# Reshaping a minibinder for a DUF1858 protein

The target was a DUF1858 domain-containing protein from Chlamydiota.

Target sequence: MDKITEDMTIQEIFLKYPEHKDNLAEVLMNSGLGCVGCAASSFETLKEGLMAHGMSEEDLSKIINDLNSVIQKS

Starting binder: NHRRRRRRRMARTLLRLFRLLIDEEASQDNIRDIVDFMLAMFDYIFAQGIIFTDDEINELYNALDELDRVNDDVPDDLLDRLRDKIDEARRMR

Predicted starting complex, target first:
Amino acid sequence: MDKITEDMTIQEIFLKYPEHKDNLAEVLMNSGLGCVGCAASSFETLKEGLMAHGMSEEDLSKIINDLNSVIQKS
Amino acid sequence: NHRRRRRRRMARTLLRLFRLLIDEEASQDNIRDIVDFMLAMFDYIFAQGIIFTDDEINELYNALDELDRVNDDVPDDLLDRLRDKIDEARRMR
Repeated sequence: MDKITEDMTIQEIFLKYPEHKDNLAEVLMNSGLGCVGCAASSFETLKEGLMAHGMSEEDLSKIINDLNSVIQKS
Repeated sequence: NHRRRRRRRMARTLLRLFRLLIDEEASQDNIRDIVDFMLAMFDYIFAQGIIFTDDEINELYNALDELDRVNDDVPDDLLDRLRDKIDEARRMR
């Protein structure tokens, strides 16, 4: 079963699911992680990016669920 | 240790990107983008002074060798560039 995990980088996510890129980007922007092109964020994991912005583990879980909902829609 | 965890995460990310290329679900256009990101990630790792272990280096060579065997759509020049980066990582030990 394909799923997006907290250990993936934002760029890795876009590379794996290019057909969902616009919808995945929308989820990230709505959650406050709109800097997908930042050099530092390119090589940090999703979890590391959220922790750097002061977000909680609940925020991370919601974002992960939302991202996975996007890729489950074919 | 924060540095050791960071090293392991970066090695695992590179190995997942190799797996993405191996699985043949990568498009020809996406292949170049994936390799370009991997090459940039190696350069970032080198700039951070991160040194992979012997086991991590061996895993990277094995993944490259499997990619070369399995996915004929990856141009030889991209495979050579990836090998050069793994060679550089080994030399930094």

Every structure and effect described here came from comparing computer predictions, and none was measured.

## Step 1: Phe37→Leu

Phe37, in the binder's second helix, rested against the target's Gln11, Leu15, Ser42 and Phe43. It seemed that Phe37→Leu left predicted affinity far lower, so it was dropped. No reliable binding arrangement emerged. Leucine kept the hydrophobic character but probably could not cover the same surface as a flat ring.

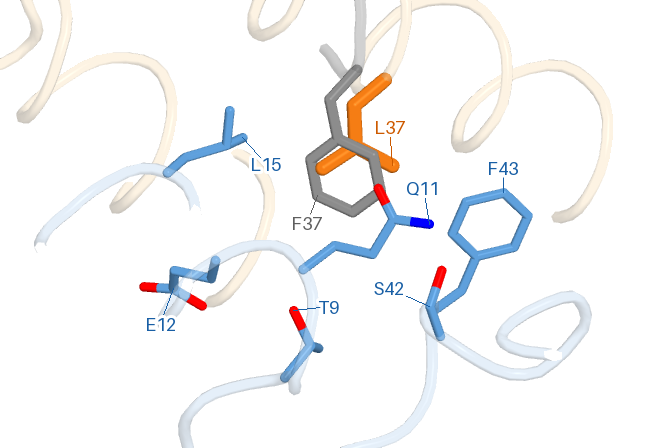
Phe37→Leu near the target's Gln11, Leu15 and Phe43, with the old side chain gray, the new one orange and target residues blue. Dashes in these pictures mark polar contacts in a single prediction; only those that persist from model to model count as bonds in the text.

## Step 2: Leu20→Tyr/Tyr44→His

Leu20, in the binder's first helix, touched the target's Leu15 and Lys16, while Tyr44, in the second, lay against the target's Phe43. Following these changes, the binder was expected to bind far less tightly, and both were discarded. Its position on the target became uncertain. Tyrosine may have been too bulky at position 20, but this step could not separate the two changes.

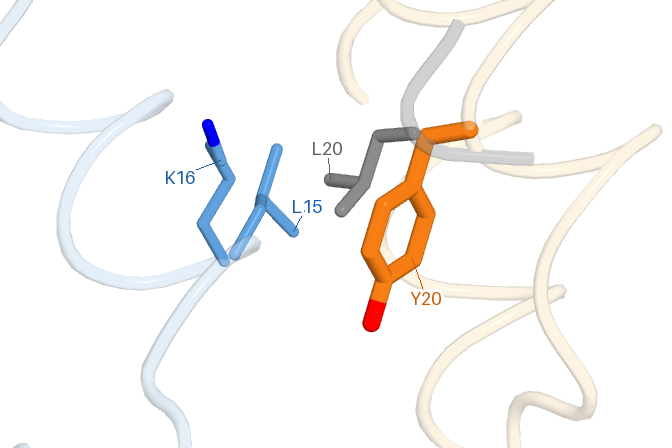
Leu20→Tyr beside the target's Leu15 and Lys16.

## Step 3: Arg9→Ser

Arg9, in the binder's first helix, formed a salt bridge with the target's Glu48. Arg9→Ser was evaluated for its effect on binding, and the prediction was favorable, making this the new baseline. Serine only grazed the target's Asp7 and Thr45. The contacts did not explain the gain, but the salt bridge was evidently dispensable.

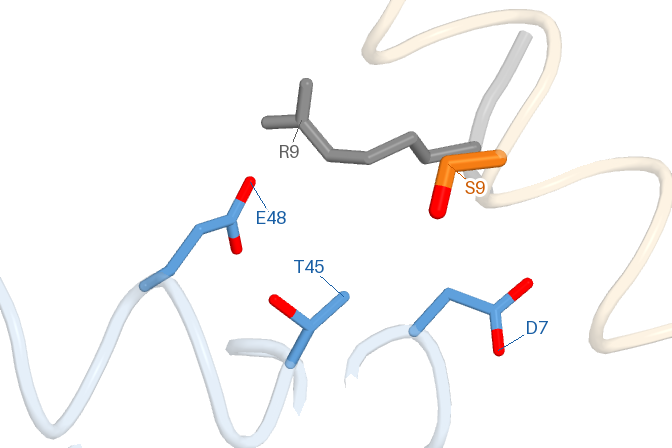
Arg9→Ser with the target's Asp7, Thr45 and Glu48.

## Step 4: Arg6→Lys/Phe37→Leu

The binder's Arg6, in the first helix, now just brushed the target's Glu48, and Phe37 sat against the target's Gln11, Leu15 and Phe43. Put simply, this pair made the modelled binder stick far less tightly, and the baseline stood. Again there was no dependable binding arrangement. Lysine preserved the charge, and Phe37→Leu had caused a similar collapse alone, so the missing ring was the likelier cause.

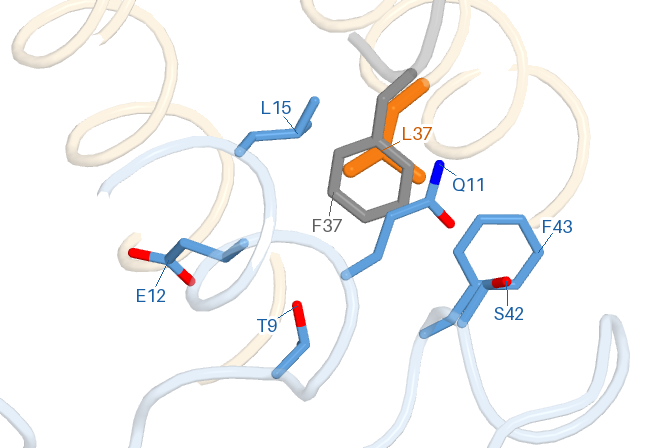
Phe37→Leu among the target's Gln11, Leu15, Ser42 and Phe43.

## Step 5: Ala26→Arg/Ile34→Val

Ala26, in a binder loop, had no lasting contact with the target, while Ile34, in the second helix, touched the target's Leu15. The pair appeared to leave predicted affinity higher, and both changes entered the baseline.

Arg26 hydrogen-bonded to the backbone of the target's Leu15 and Lys16 and lay along Lys16, while Val34 kept the Leu15 contact. The binder's Glu24 also came near the target's like-charged Asp2. Arginine's reach to the backbone plausibly helped, though neither change was tested alone.

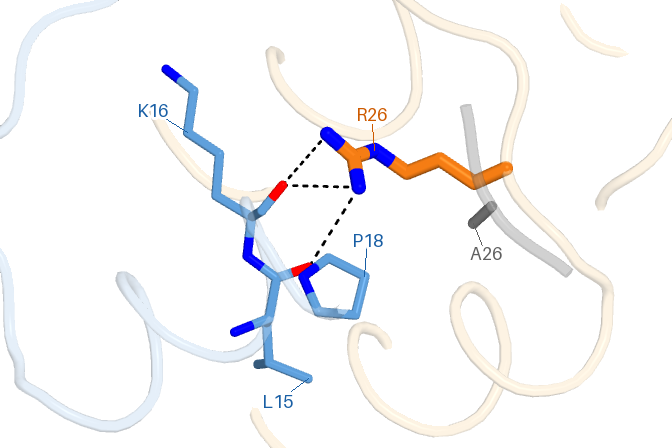
Ala26→Arg near the target's Leu15, Lys16 and Pro18.

## Step 6: Phe37→Tyr

The binder's Phe37 was still nestled against the target's Gln11, Leu15 and Phe43. Following Phe37→Tyr, tighter binding was predicted, and this became the baseline. Tyrosine kept those contacts and added a hydrogen bond to the target's Thr9. Its hydroxyl likely supplied a polar anchor without sacrificing the ring's fit.

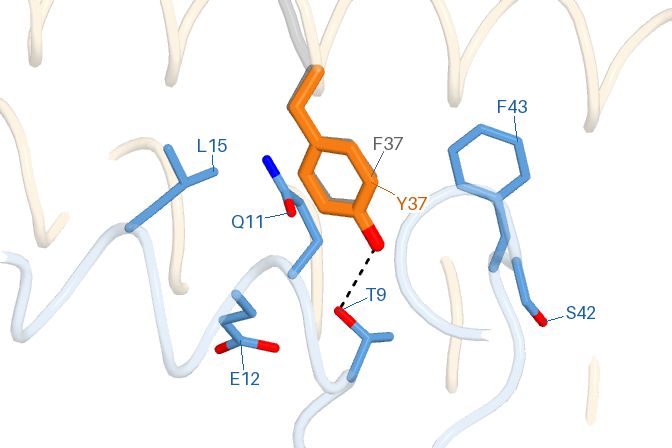
Phe37→Tyr with the target's Thr9, Gln11, Leu15 and Phe43.

## Step 7: Tyr44→His

The binder's Tyr44 leaned on the target's Phe43. When Tyr44→His was evaluated alone, the computed effect on binding was about neutral, and tyrosine stayed. The smaller ring still reached Phe43. In hindsight, this pointed to Leu20→Tyr as the trouble in step 2, although the baseline had since changed.

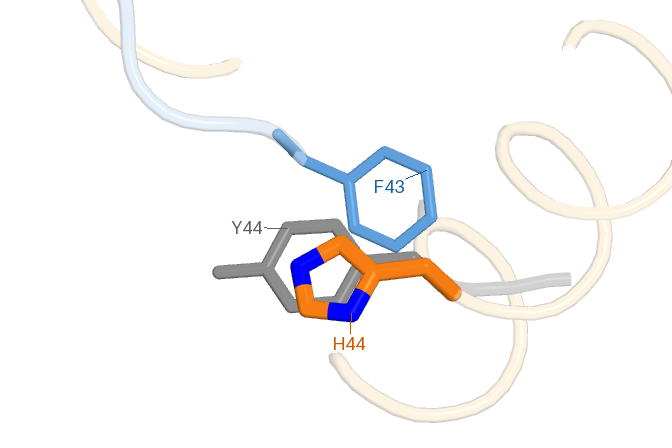
Tyr44→His beside the target's Phe43.

## Step 8: Tyr44→Phe

This change removed the hydroxyl from the binder ring touching the target's Phe43. In short, Tyr44→Phe was predicted to leave the binder sticking much as before, and it was not adopted. The contact persisted, suggesting that the hydroxyl contributed little here.

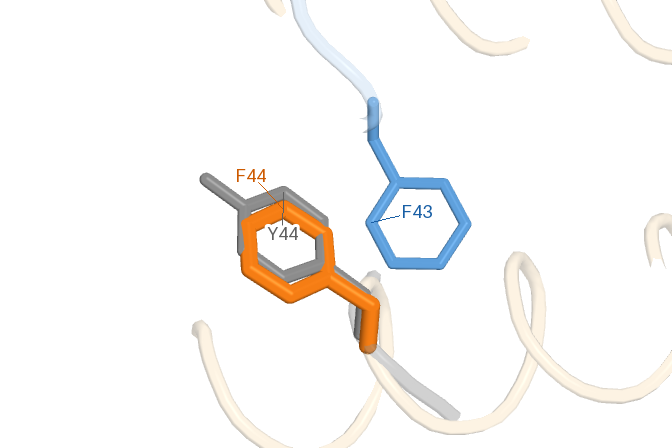
Tyr44→Phe next to the target's Phe43.

## Step 9: Arg16→Gly/Tyr44→Phe

Arg16, in the binder's first helix, hydrogen-bonded to the backbone of the target's Asp7 and lay against its Glu12 in a salt bridge. The binder's Tyr44 touched the target's Phe43. Together, the changes seemed to leave modelled affinity lower, so neither was kept.

Glycine hardly reached Glu12, while the binder's Phe44 and now Met10 touched Phe43. Since Tyr44→Phe alone had been neutral, the loss probably came from removing arginine's polar contacts, perhaps compounded by glycine loosening the helix.

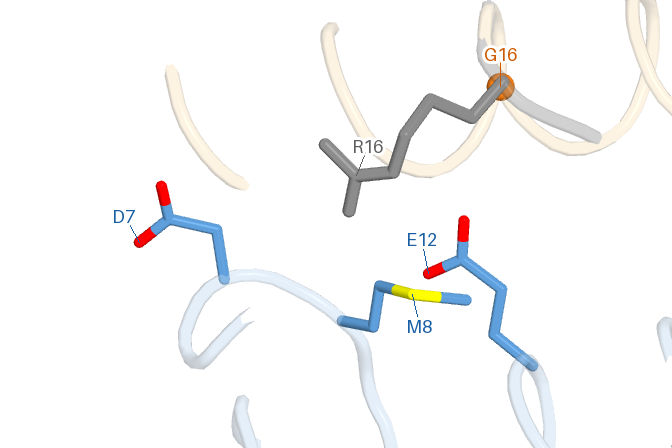
Arg16→Gly with the target's Asp7, Met8 and Glu12.

## Step 10: Tyr37→His

The binder's Tyr37 hydrogen-bonded to the target's Thr9 and pressed against its Gln11, Leu15 and Phe43. Following Tyr37→His, the binder was expected to bind less tightly, so tyrosine remained. Histidine kept the packing, and the binder's Met10 reached Phe43, but the Thr9 bond vanished. A shorter, more polar ring apparently suited this partly hydrophobic site less well.

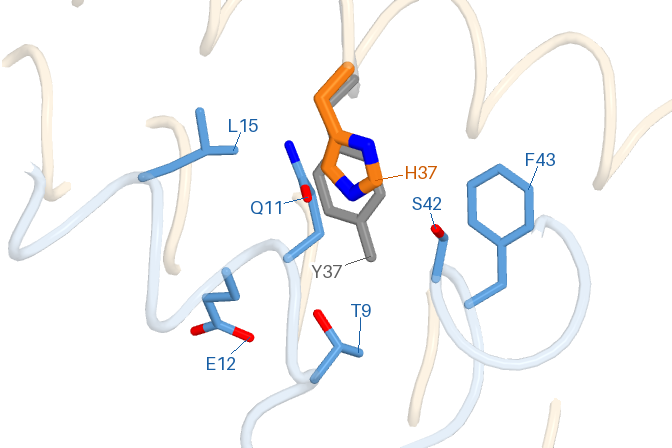
Tyr37→His among the target's Thr9, Gln11, Leu15 and Phe43.

## Step 11: Leu20→Val

In this baseline, the binder's Leu20 rested on the target's Lys16. Leu20→Val was assessed for its effect on binding, and the predicted verdict was roughly neutral, leaving the baseline unchanged. Valine also touched Lys16, so a smaller aliphatic side chain seemed sufficient.

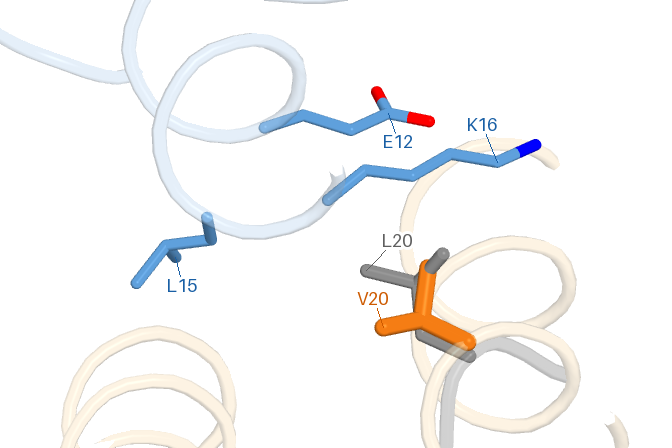
Leu20→Val near the target's Glu12, Leu15 and Lys16.

## Step 12: Asn30→Pro/Val34→Arg

In the binder's second helix, Asn30 hydrogen-bonded to the backbone of the target's Leu15, and Val34 packed against that same residue. Simply put, these changes made the binder stick far less tightly in the prediction, and both were rejected.

Pro30 made no stable contact. Arg34 touched Leu15 and bonded to its backbone, but the binder's Arg26 lost its own bond there. Proline may have distorted the helix, or the new arginine may have displaced Arg26.

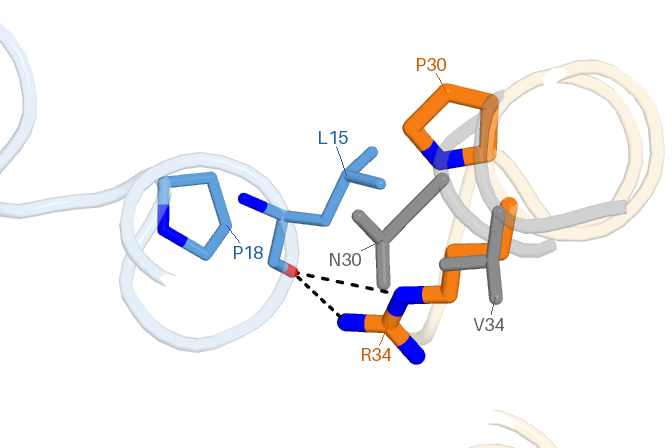
Asn30→Pro/Val34→Arg with the target's Leu15 and Pro18.

## Step 13: Tyr44→Ala

This change stripped the ring from the binder's Tyr44, which lay against the target's Phe43. Tyr44→Ala appeared to leave computed affinity about where it was, and it was not carried forward. Even alanine touched Phe43. With histidine and phenylalanine also tolerated, the position seemed to ask little of its side chain.

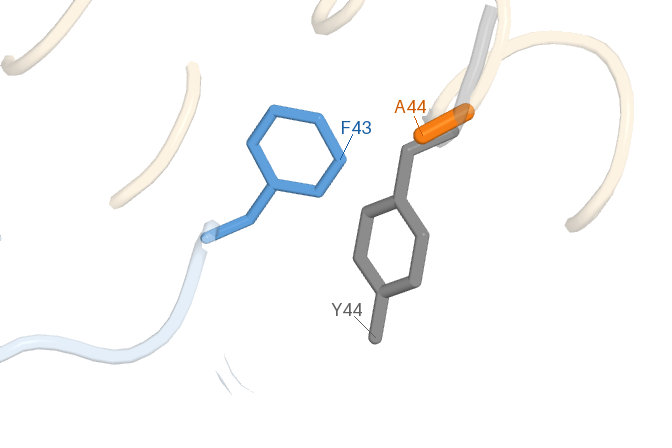
Tyr44→Ala beside the target's Phe43.

## Step 14: Leu20→Phe

Here an aromatic ring replaced the binder's Leu20, which contacted the target's Lys16. Following Leu20→Phe, weaker binding was predicted, so leucine stayed. Phenylalanine still touched Lys16, but the binder's Arg26 lost its hydrogen bond to the target's Leu15 backbone. The ring may have crowded its neighbor, which would fit both valine's tolerance and the result with tyrosine in step 2.

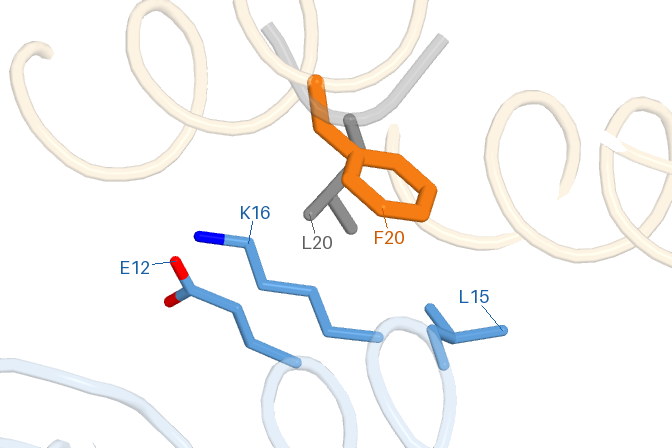
Leu20→Phe near the target's Glu12, Leu15 and Lys16.

## Step 15: Asp33→Ser

Asp33, in the binder's second helix, only skimmed the target's Leu15. Asp33→Ser was evaluated, and the predicted effect on binding was essentially neutral, so the baseline held. Serine made equally faint contact, suggesting that the charge mattered little at this edge of the interface.

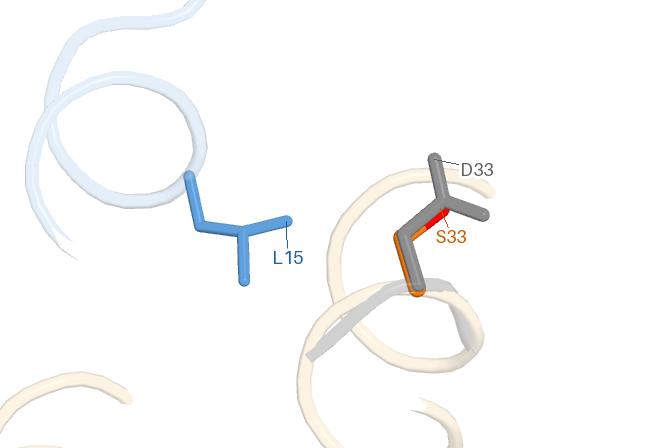
Asp33→Ser beside the target's Leu15.

## Step 16: Arg26→Trp/Tyr37→Thr

The binder's Arg26 bonded to the backbone of the target's Leu15 and Lys16, while Tyr37 bonded to the target's Thr9 and packed against its Gln11, Leu15 and Phe43. Put plainly, the pair was predicted to make the binder stick far less tightly, and it was discarded.

Trp26 lay on the target's Lys16 and Pro18 without the backbone bonds, Thr37 lost Thr9 and Phe43, and the binder's Asn30 let go of Leu15. New contacts from the binder's Arg6 to the target's Ser42 and Glu48, and from its Tyr44 to Ser42, did not compensate. Both changes probably removed anchors, though their shares could not be separated.

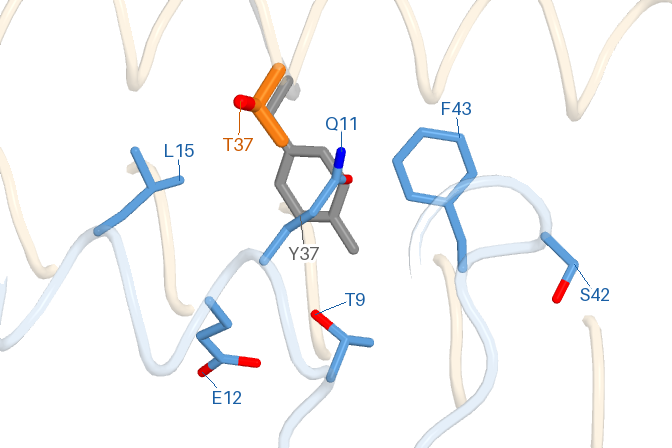
Tyr37→Thr with the target's Thr9, Gln11, Leu15 and Phe43.

## What this target wants

The best design was the baseline from step 6, carrying Arg9→Ser/Ala26→Arg/Ile34→Val/Phe37→Tyr. Its interface was modelled with confidence, and its predicted binding was far better than that of the starting design.

Final binder: NHRRRRRRSMARTLLRLFRLLIDEERSQDNIRDVVDYMLAMFDYIFAQGIIFTDDEINELYNALDELDRVNDDVPDDLLDRLRDKIDEARRMR

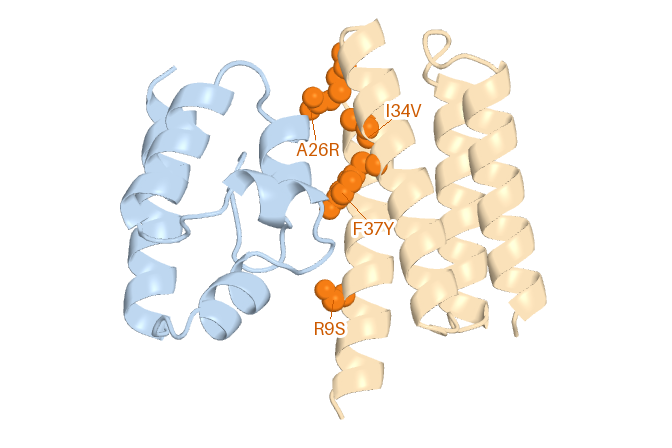
The final complex, with the target pale blue, the binder pale orange and side chains that differ from the start as orange spheres.

The predictions favored a large aromatic ring at binder position 37, against the target's Gln11, Leu15 and Phe43, ideally tyrosine to reach Thr9. They also favored Arg16 facing the target's Asp7 backbone and Glu12, and Arg26 and Asn30 bonding to the target's backbone around Leu15, though those three were changed only in pairs.

Modest aliphatic side chains suited binder positions 20 and 34, against the target's Lys16 and Leu15 respectively, and serine beat arginine at 9. The binder's Leu17 and Met41 touched the target's Glu12 and Phe43 but went untested, while positions 33 and 44 tolerated the smaller residues tried.

The predictions argued against shrinking or removing the ring at 37, putting an aromatic at 20, and disturbing the hydrogen bonds to the target's backbone.